The target was Ribonuclease P protein component 2, from Archaea.

Target sequence: MIREKKRWLLLKFEGQELSDADARRCCNDAILSFLGESGASKANFKVARYSKGVALASCSLASLEPVIAALALKRFHEGKGIAIRLISISGSAKVLKNKIR

Starting minibinder sequence: MSKSFKKILKIIIKIKKLLAEIKKNKKISISEFFEFYQELQDEYLKVVKENNEDERKELDNQLDKLYKSVKELYIKKKEKQ

Backbone model:
Amino acid sequence: MIREKKRWLLLKFEGQELSDADARRCCNDAILSFLGESGASKANFKVARYSKGVALASCSLASLEPVIAALALKRFHEGKGIAIRLISISGSAKVLKNKIR
Amino acid sequence: MSKSFKKILKIIIKIKKLLAEIKKNKKISISEFFEFYQELQDEYLKVVKENNEDERKELDNQLDKLYKSVKELYIKKKEKQ
Repeated sequence: MIREKKRWLLLKFEGQELSDADARRCCNDAILSFLGESGASKANFKVARYSKGVALASCSLASLEPVIAALALKRFHEGKGIAIRLISISGSAKVLKNKIR
Repeated sequence: MSKSFKKILKIIIKIKKLLAEIKKNKKISISEFFEFYQELQDEYLKVVKENNEDERKELDNQLDKLYKSVKELYIKKKEKQ
């Protein structure tokens, strides 16, 4: 079995303050709603770190475009306005880890 | 009609034109989509913060339509071989 390549995303949440659990739930909900169960499974989206409104996350390379779209189109979390801003993309988590302290 | 509301409507028109070109050429530019949509996100948060219910409701209606259009693009692209 050949593992798919992945991409790392640096995300900034704006509009409300979210806990770690809420940020994960917000992203997972956005991806599930946009891609459906099969697409979300293929995306393999994971939040590796979250601190002070900034997330380091990963997804499969093949799902990168629809994941970006799903996150960008997310406007609400629990009835309150949210924006998920894509700050940066890299094939290497190391490149992005310096931006999340 | 507020300045932010008018600006968002103009951005939505630009995004709809981009989506039509992507459907025609069957390619999606992440960079182009990202640039236009980031501006939309910024203006939407301003409208939400200003709490004008009528403008927010109309914007949400327009953005729901946009959401469905983008979703259909990726669903159709996924289903075709």

All structures and binding outcomes described here were computed rather than measured.

The first step, K7E+Y44F, was predicted to improve binding over the starting design. Binder position 7, in helix 1, had no steady target contact before or after. In helix 2, Y44 had rested against target R75, whereas F44 reached both R75 and F76, and binder L45 gained contact with target G81. Removing the hydroxyl may have suited this partly aromatic patch, although neither edit was tested alone. The variant became the baseline.

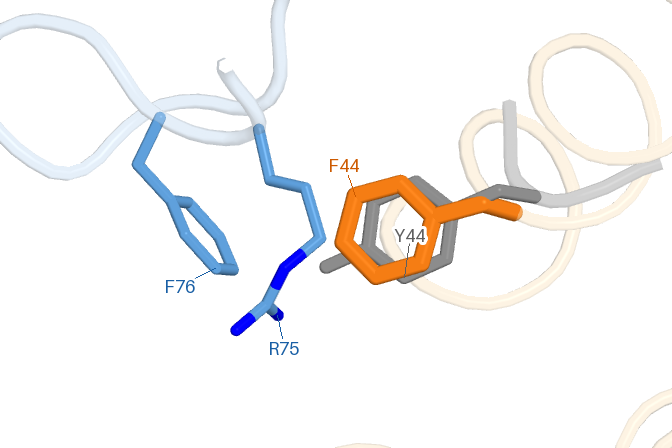
Y44F beside target R75 and F76, with the old side chain gray, the new one orange and target residues blue. These views use one predicted model apiece and draw its polar contacts as dashes; the text follows the consensus of the predictions, so the two can differ.

D42Y+L45S, both in helix 2, was expected to weaken the complex greatly. Binder D42 had formed a salt bridge with target R85 while lying near the like charge of E14, and binder L45 had covered target E14, G15, G81, I82 and A83. The variant could not be placed reliably, so its contacts were unknown. Losing a charge pair and a nonpolar anchor together was a plausible cause. Neither edit was kept.

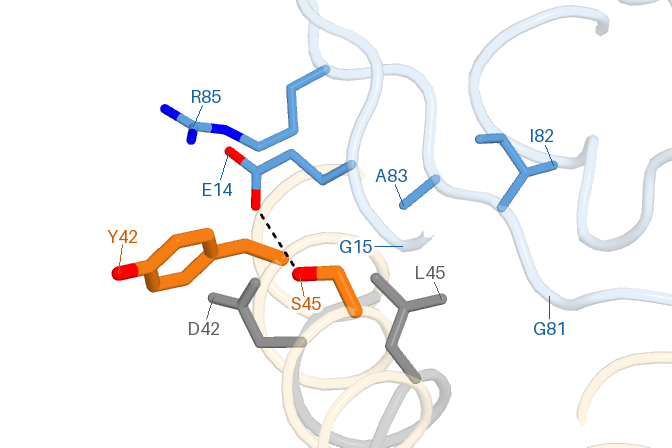
D42Y+L45S with target E14, G15, G81, I82, A83 and R85.

V48E, in helix 2, made the modelled binder far less sticky toward the target and was dropped. The valine had only grazed target G81, and the glutamate only brushed R75 and F76. Binder F44 lost target F76 and binder D64 lost its salt bridge to R75, although binder K77 gained one to target E65. A charge here may have disturbed the neighboring interactions.

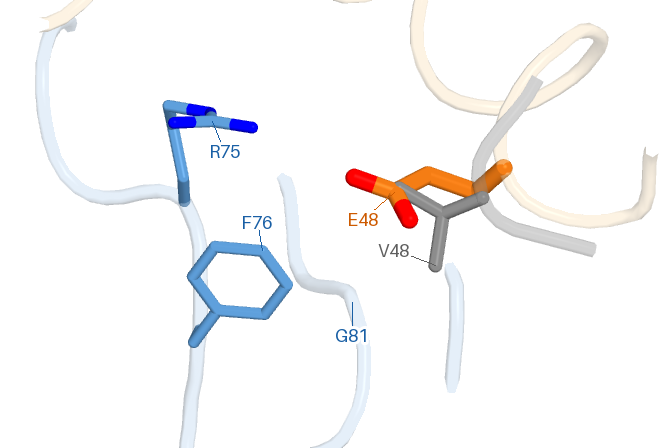
V48E with target R75, F76 and G81.

The next step modelled I30V+D42S, in helix 2, which appeared to impair binding severely. Binder I30 had touched target E65 and I68, but the shorter valine reached only E65. S42 made no steady contact in place of the salt bridge to target R85. Binder F44 also lost target F76, and binder Y67 lost its hydrogen bond to the target F34 backbone. The cost could not be assigned to either edit, and the baseline stood.

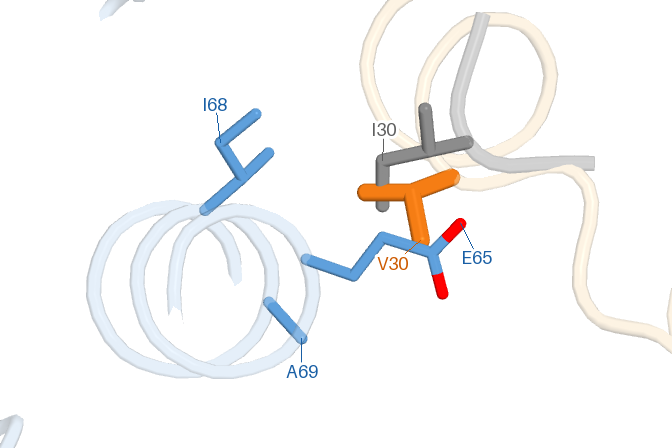
I30V with target E65, I68 and A69.

The effect of Q41Y was a large reduction in predicted binding. From the middle of helix 2, the glutamine had hydrogen-bonded to the backbone of target A72 and I84. Tyrosine bonded instead to the backbone of R75 and I82, while binder F44 lost target R75 and F76 and binder L45 lost target G15. The bulky ring probably crowded its neighbors, and Q41 stayed.

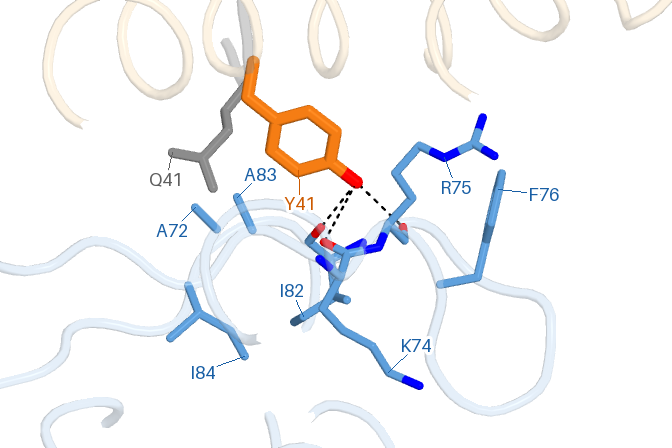
Q41Y with target residues including A72, R75, I82, A83 and I84.

L45K+Y74P was expected to leave the complex much weaker and was discarded. Binder L45 had lain across the target patch around G15 and A83, and Y74, in helix 3, against target F34, E65, P66 and A69. No dependable bound arrangement emerged for the variant. Lysine may have put a charge where nonpolar packing was needed, and proline may have distorted the helix besides removing the ring.

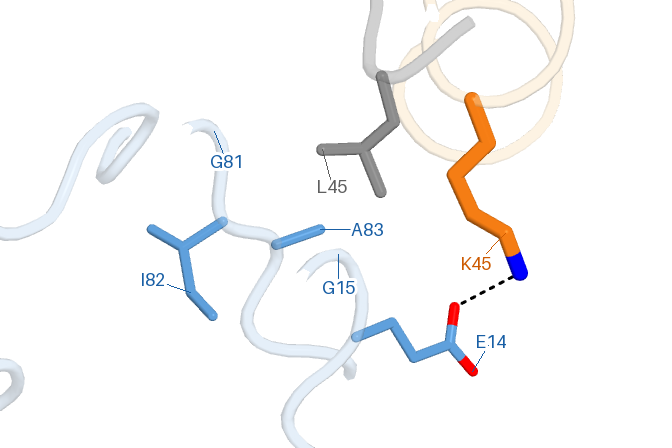
L45K with target E14, G15, G81, I82 and A83.

F34W+Y37M, in helix 2, rendered the binder less sticky in the prediction. Binder F34 had contacted target I68 and L86, and tryptophan kept only L86. M37 preserved the tyrosine's contacts with target A72 and L73. Binder F33 gained target A69 and binder Y67 gained a hydrogen bond to target S33, but a poorer fit at either edited position may have outweighed these. The pair was not adopted.

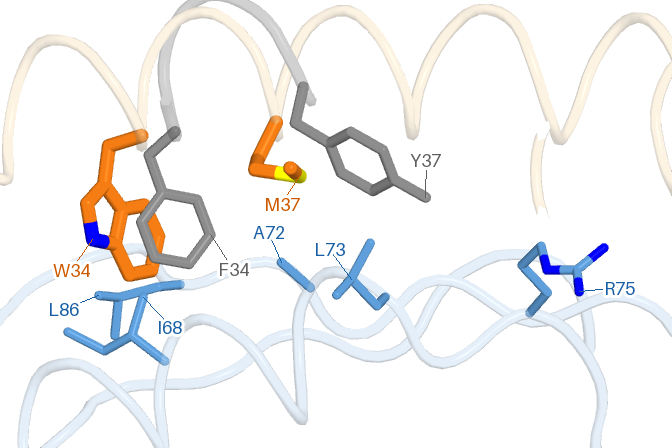
F34W+Y37M with target I68, A72, L73, R75 and L86.

When F44Q was modelled, it appeared to impair binding. The binder's ring had lain against target R75 and F76, whereas glutamine scarcely reached R75. Together with the first step, this suggested that the site preferred a flat, nonpolar side chain, and F44 remained.

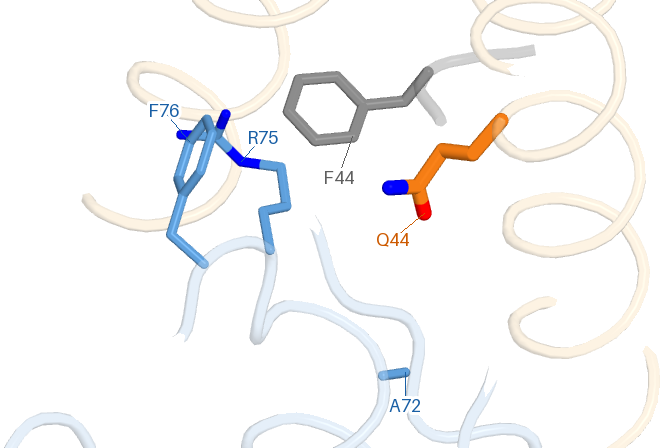
F44Q with target A72, R75 and F76.

Relative to the baseline, Y67F in helix 3 reduced predicted binding. Phenylalanine still sat against target F34 and L73 but could not make the tyrosine's hydrogen bonds to the backbone of target S33 and F34. The hydroxyl seemed to be worth more than a new contact between binder F33 and target A69, and Y67 was retained.

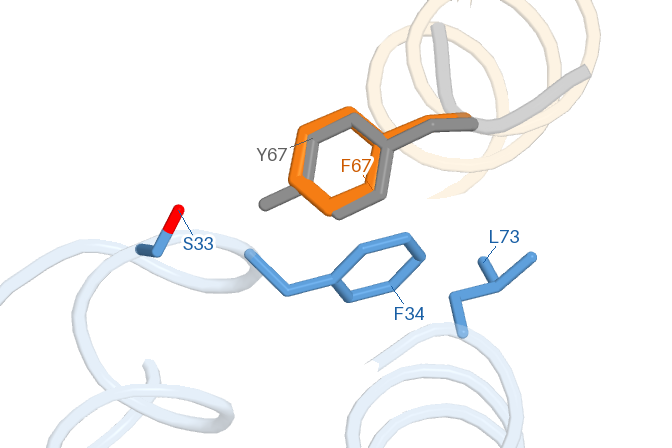
Y67F with target S33, F34 and L73.

Y74F, further along helix 3, was expected to strengthen the complex. Both rings touched target F34, E65, P66 and A69, while the binder's own F34 gained target A69 and lost L86. Unlike Y67, Y74 had made no hydrogen bond to the target, so removing its hydroxyl may have lowered the cost of burying the ring. The edit joined K7E+Y44F in the baseline.

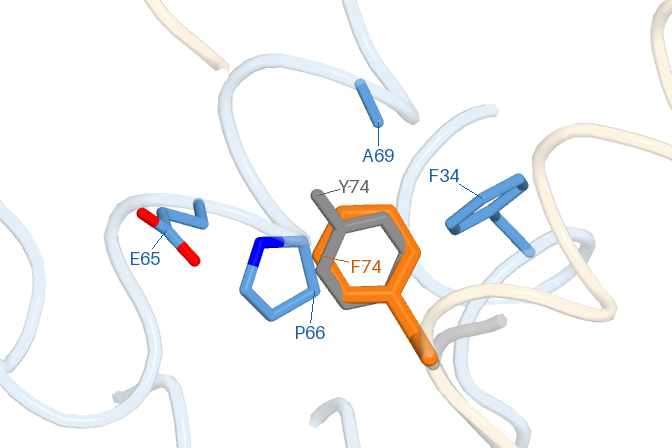
Y74F with target F34, E65, P66 and A69.

Q38D, in helix 2, left the modelled binder less sticky and was rejected. Glutamine had hydrogen-bonded to the backbone of target L86, whereas aspartate merely skimmed target R85 without forming a salt bridge. The shorter side chain probably lacked the reach or the hydrogen-bond donor that this strand required.

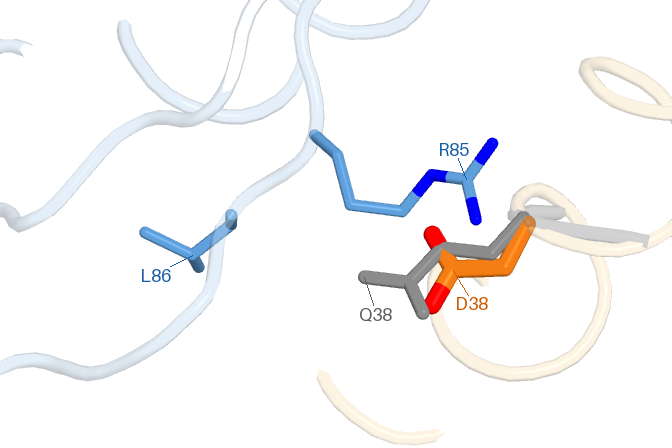
Q38D with target R85 and L86.

Modelling of I13A, in helix 1, indicated impaired binding. Neither side chain had steady target contact, so the interface did not explain the result. The isoleucine may have supported the binder's own fold, and it was kept.

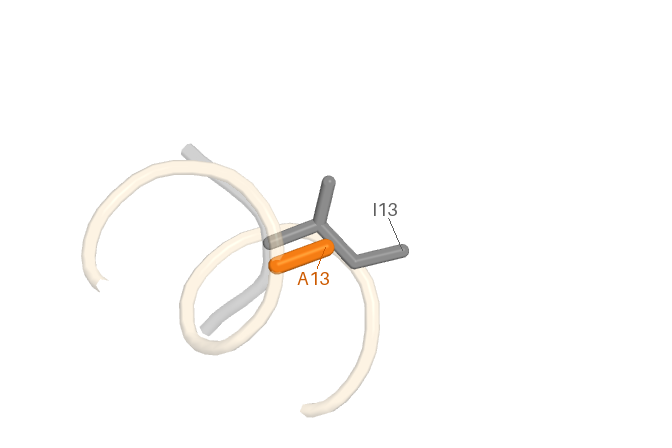
I13A, with no target residue close enough to be drawn.

Y37L+K80N lowered predicted binding. Binder Y37 had contacted target A72 and L73, whereas leucine contacted A69 and A72. Position 80, at the end of helix 3, engaged the target in neither form. Binder F34 exchanged target A72 for E65, and binder Q41 and I75 gained packing against target A72 and L35, respectively. Losing the ring beside L73 was a possible cause, although the edits were not separated. The baseline was unchanged.

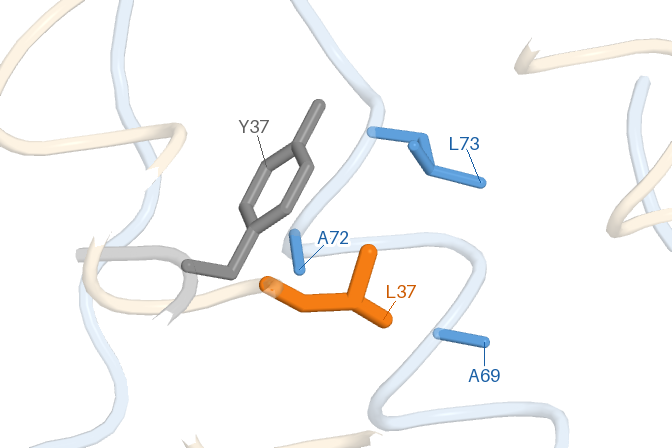
Y37L with target A69, A72 and L73.

E79A was expected to leave the complex about as strong as before. Neither glutamate nor alanine at this position, late in helix 3, made lasting contact with the target, consistent with a side chain outside the interface. The edit was not carried forward.

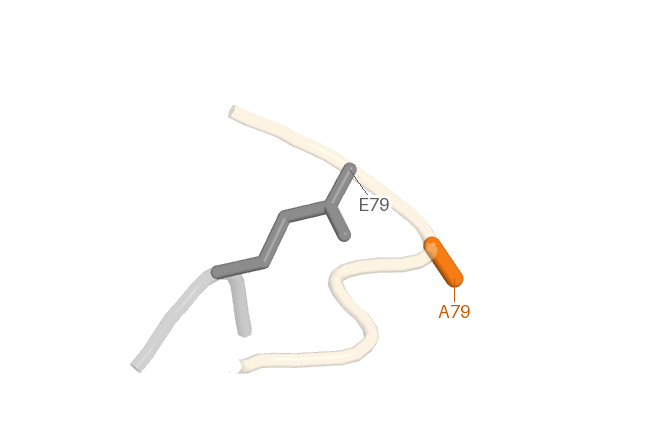
E79A, with the old binder laid onto the new pose and no target residue near enough to be drawn.

I30L+V48E made the binder far less sticky in the computed complex and was set aside. Leucine kept the contact of binder I30 with target E65. Binder V48, which in this baseline rested on target F76, gave way to a glutamate that hardly met F76 or G81. Binder L45 lost target A83, and binder Y67 lost its hydrogen bond to the target F34 backbone. Its earlier result alone made V48E the likelier cause.

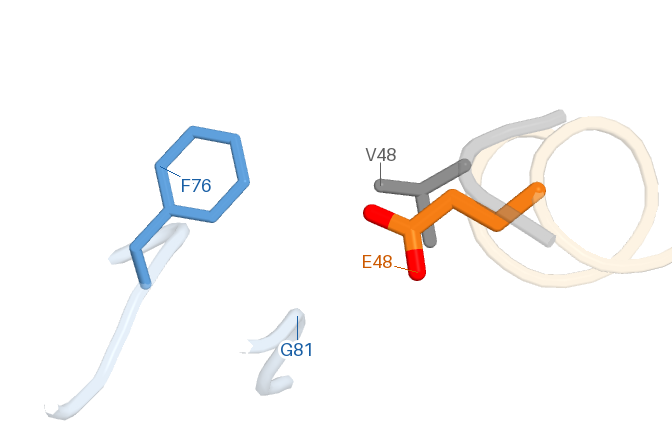
V48E with target F76 and G81.

The step that modelled D42S+D60N appeared to leave binding essentially unaffected. Binder S42 replaced the salt bridge to target R85 with a hydrogen bond and removed the like charge near target E14. In helix 3, N60 gave up the salt bridge to target R75 and leaned on F76 instead. These gains and losses may have balanced, and the baseline kept both aspartates.

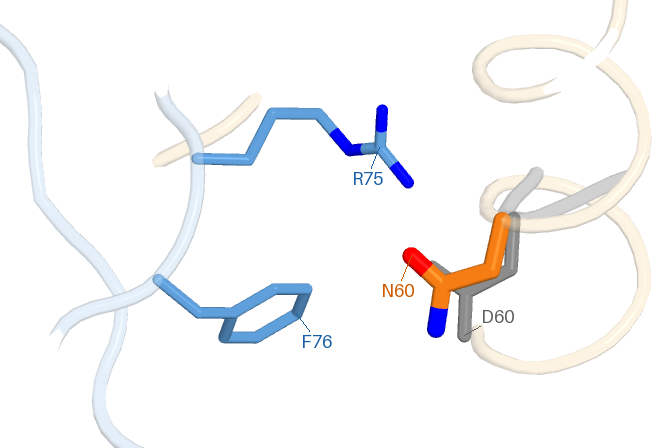
D60N with target R75 and F76.

V48E+K76E sharply reduced predicted binding and was not kept. Binder position 76, in helix 3, had no steady target contact with either charge. E48 again replaced the valine's packing against target F76 with glancing contacts. As with V48E alone, binder F44 lost target F76 and binder D64 lost its salt bridge to R75, which pointed to the glutamate at position 48. Packing also shifted around binder I30, F33 and F34, apparently without compensating.

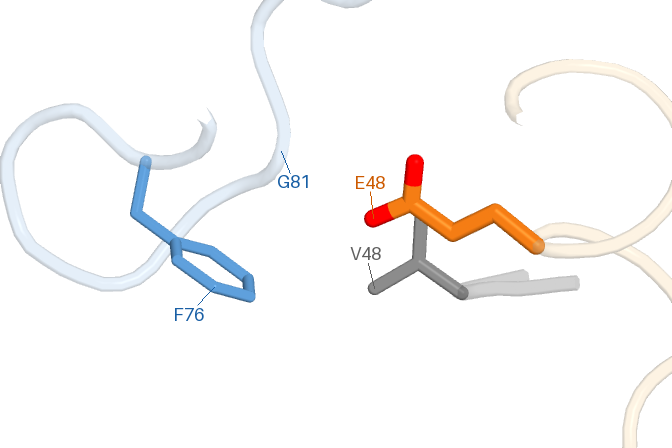
V48E beside target F76 and G81.

The best design overall carried K7E+Y44F+Y74F. It was predicted to bind far better than the starting design, and its interface was modelled with confidence.

Final sequence: MSKSFKEILKIIIKIKKLLAEIKKNKKISISEFFEFYQELQDEFLKVVKENNEDERKELDNQLDKLYKSVKELFIKKKEKQ

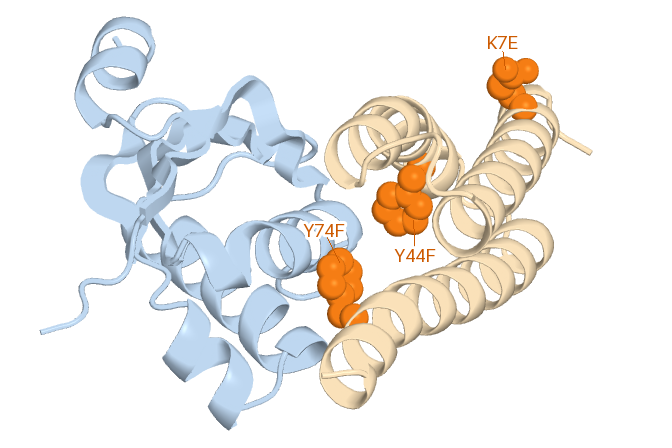
The whole final complex, with the target pale blue, the binder pale orange and the side chains that differ from the start as orange spheres.

The predictions favored a binder that presented a largely nonpolar face on helices 2 and 3. Phenylalanine was preferred at binder position 44, against target R75 and F76, and at position 74, against target F34, E65, P66 and A69. Aromatic residues at binder positions 34 and 37 and aliphatic ones at 30, 45 and 48 extended this face, although all but position 48 were varied only in pairs. Polar groups were favored where they met the target backbone: binder Q38 at L86, Q41 at A72 and I84, and the Y67 hydroxyl at F34. Binder D42 paired with target R85, and binder D60 and D64 with target R75, though neutral polar residues at 42 and 60 were tolerated together.

The predictions disfavored glutamate at binder position 48, a bulky ring at 41, glutamine at 44, a short acid at 38 and loss of the hydroxyl at 67. Variants with a polar or charged residue at 45, one of which also put proline in helix 3, fared very poorly, and trimming binder I13 carried a predicted cost even though it lay outside the interface.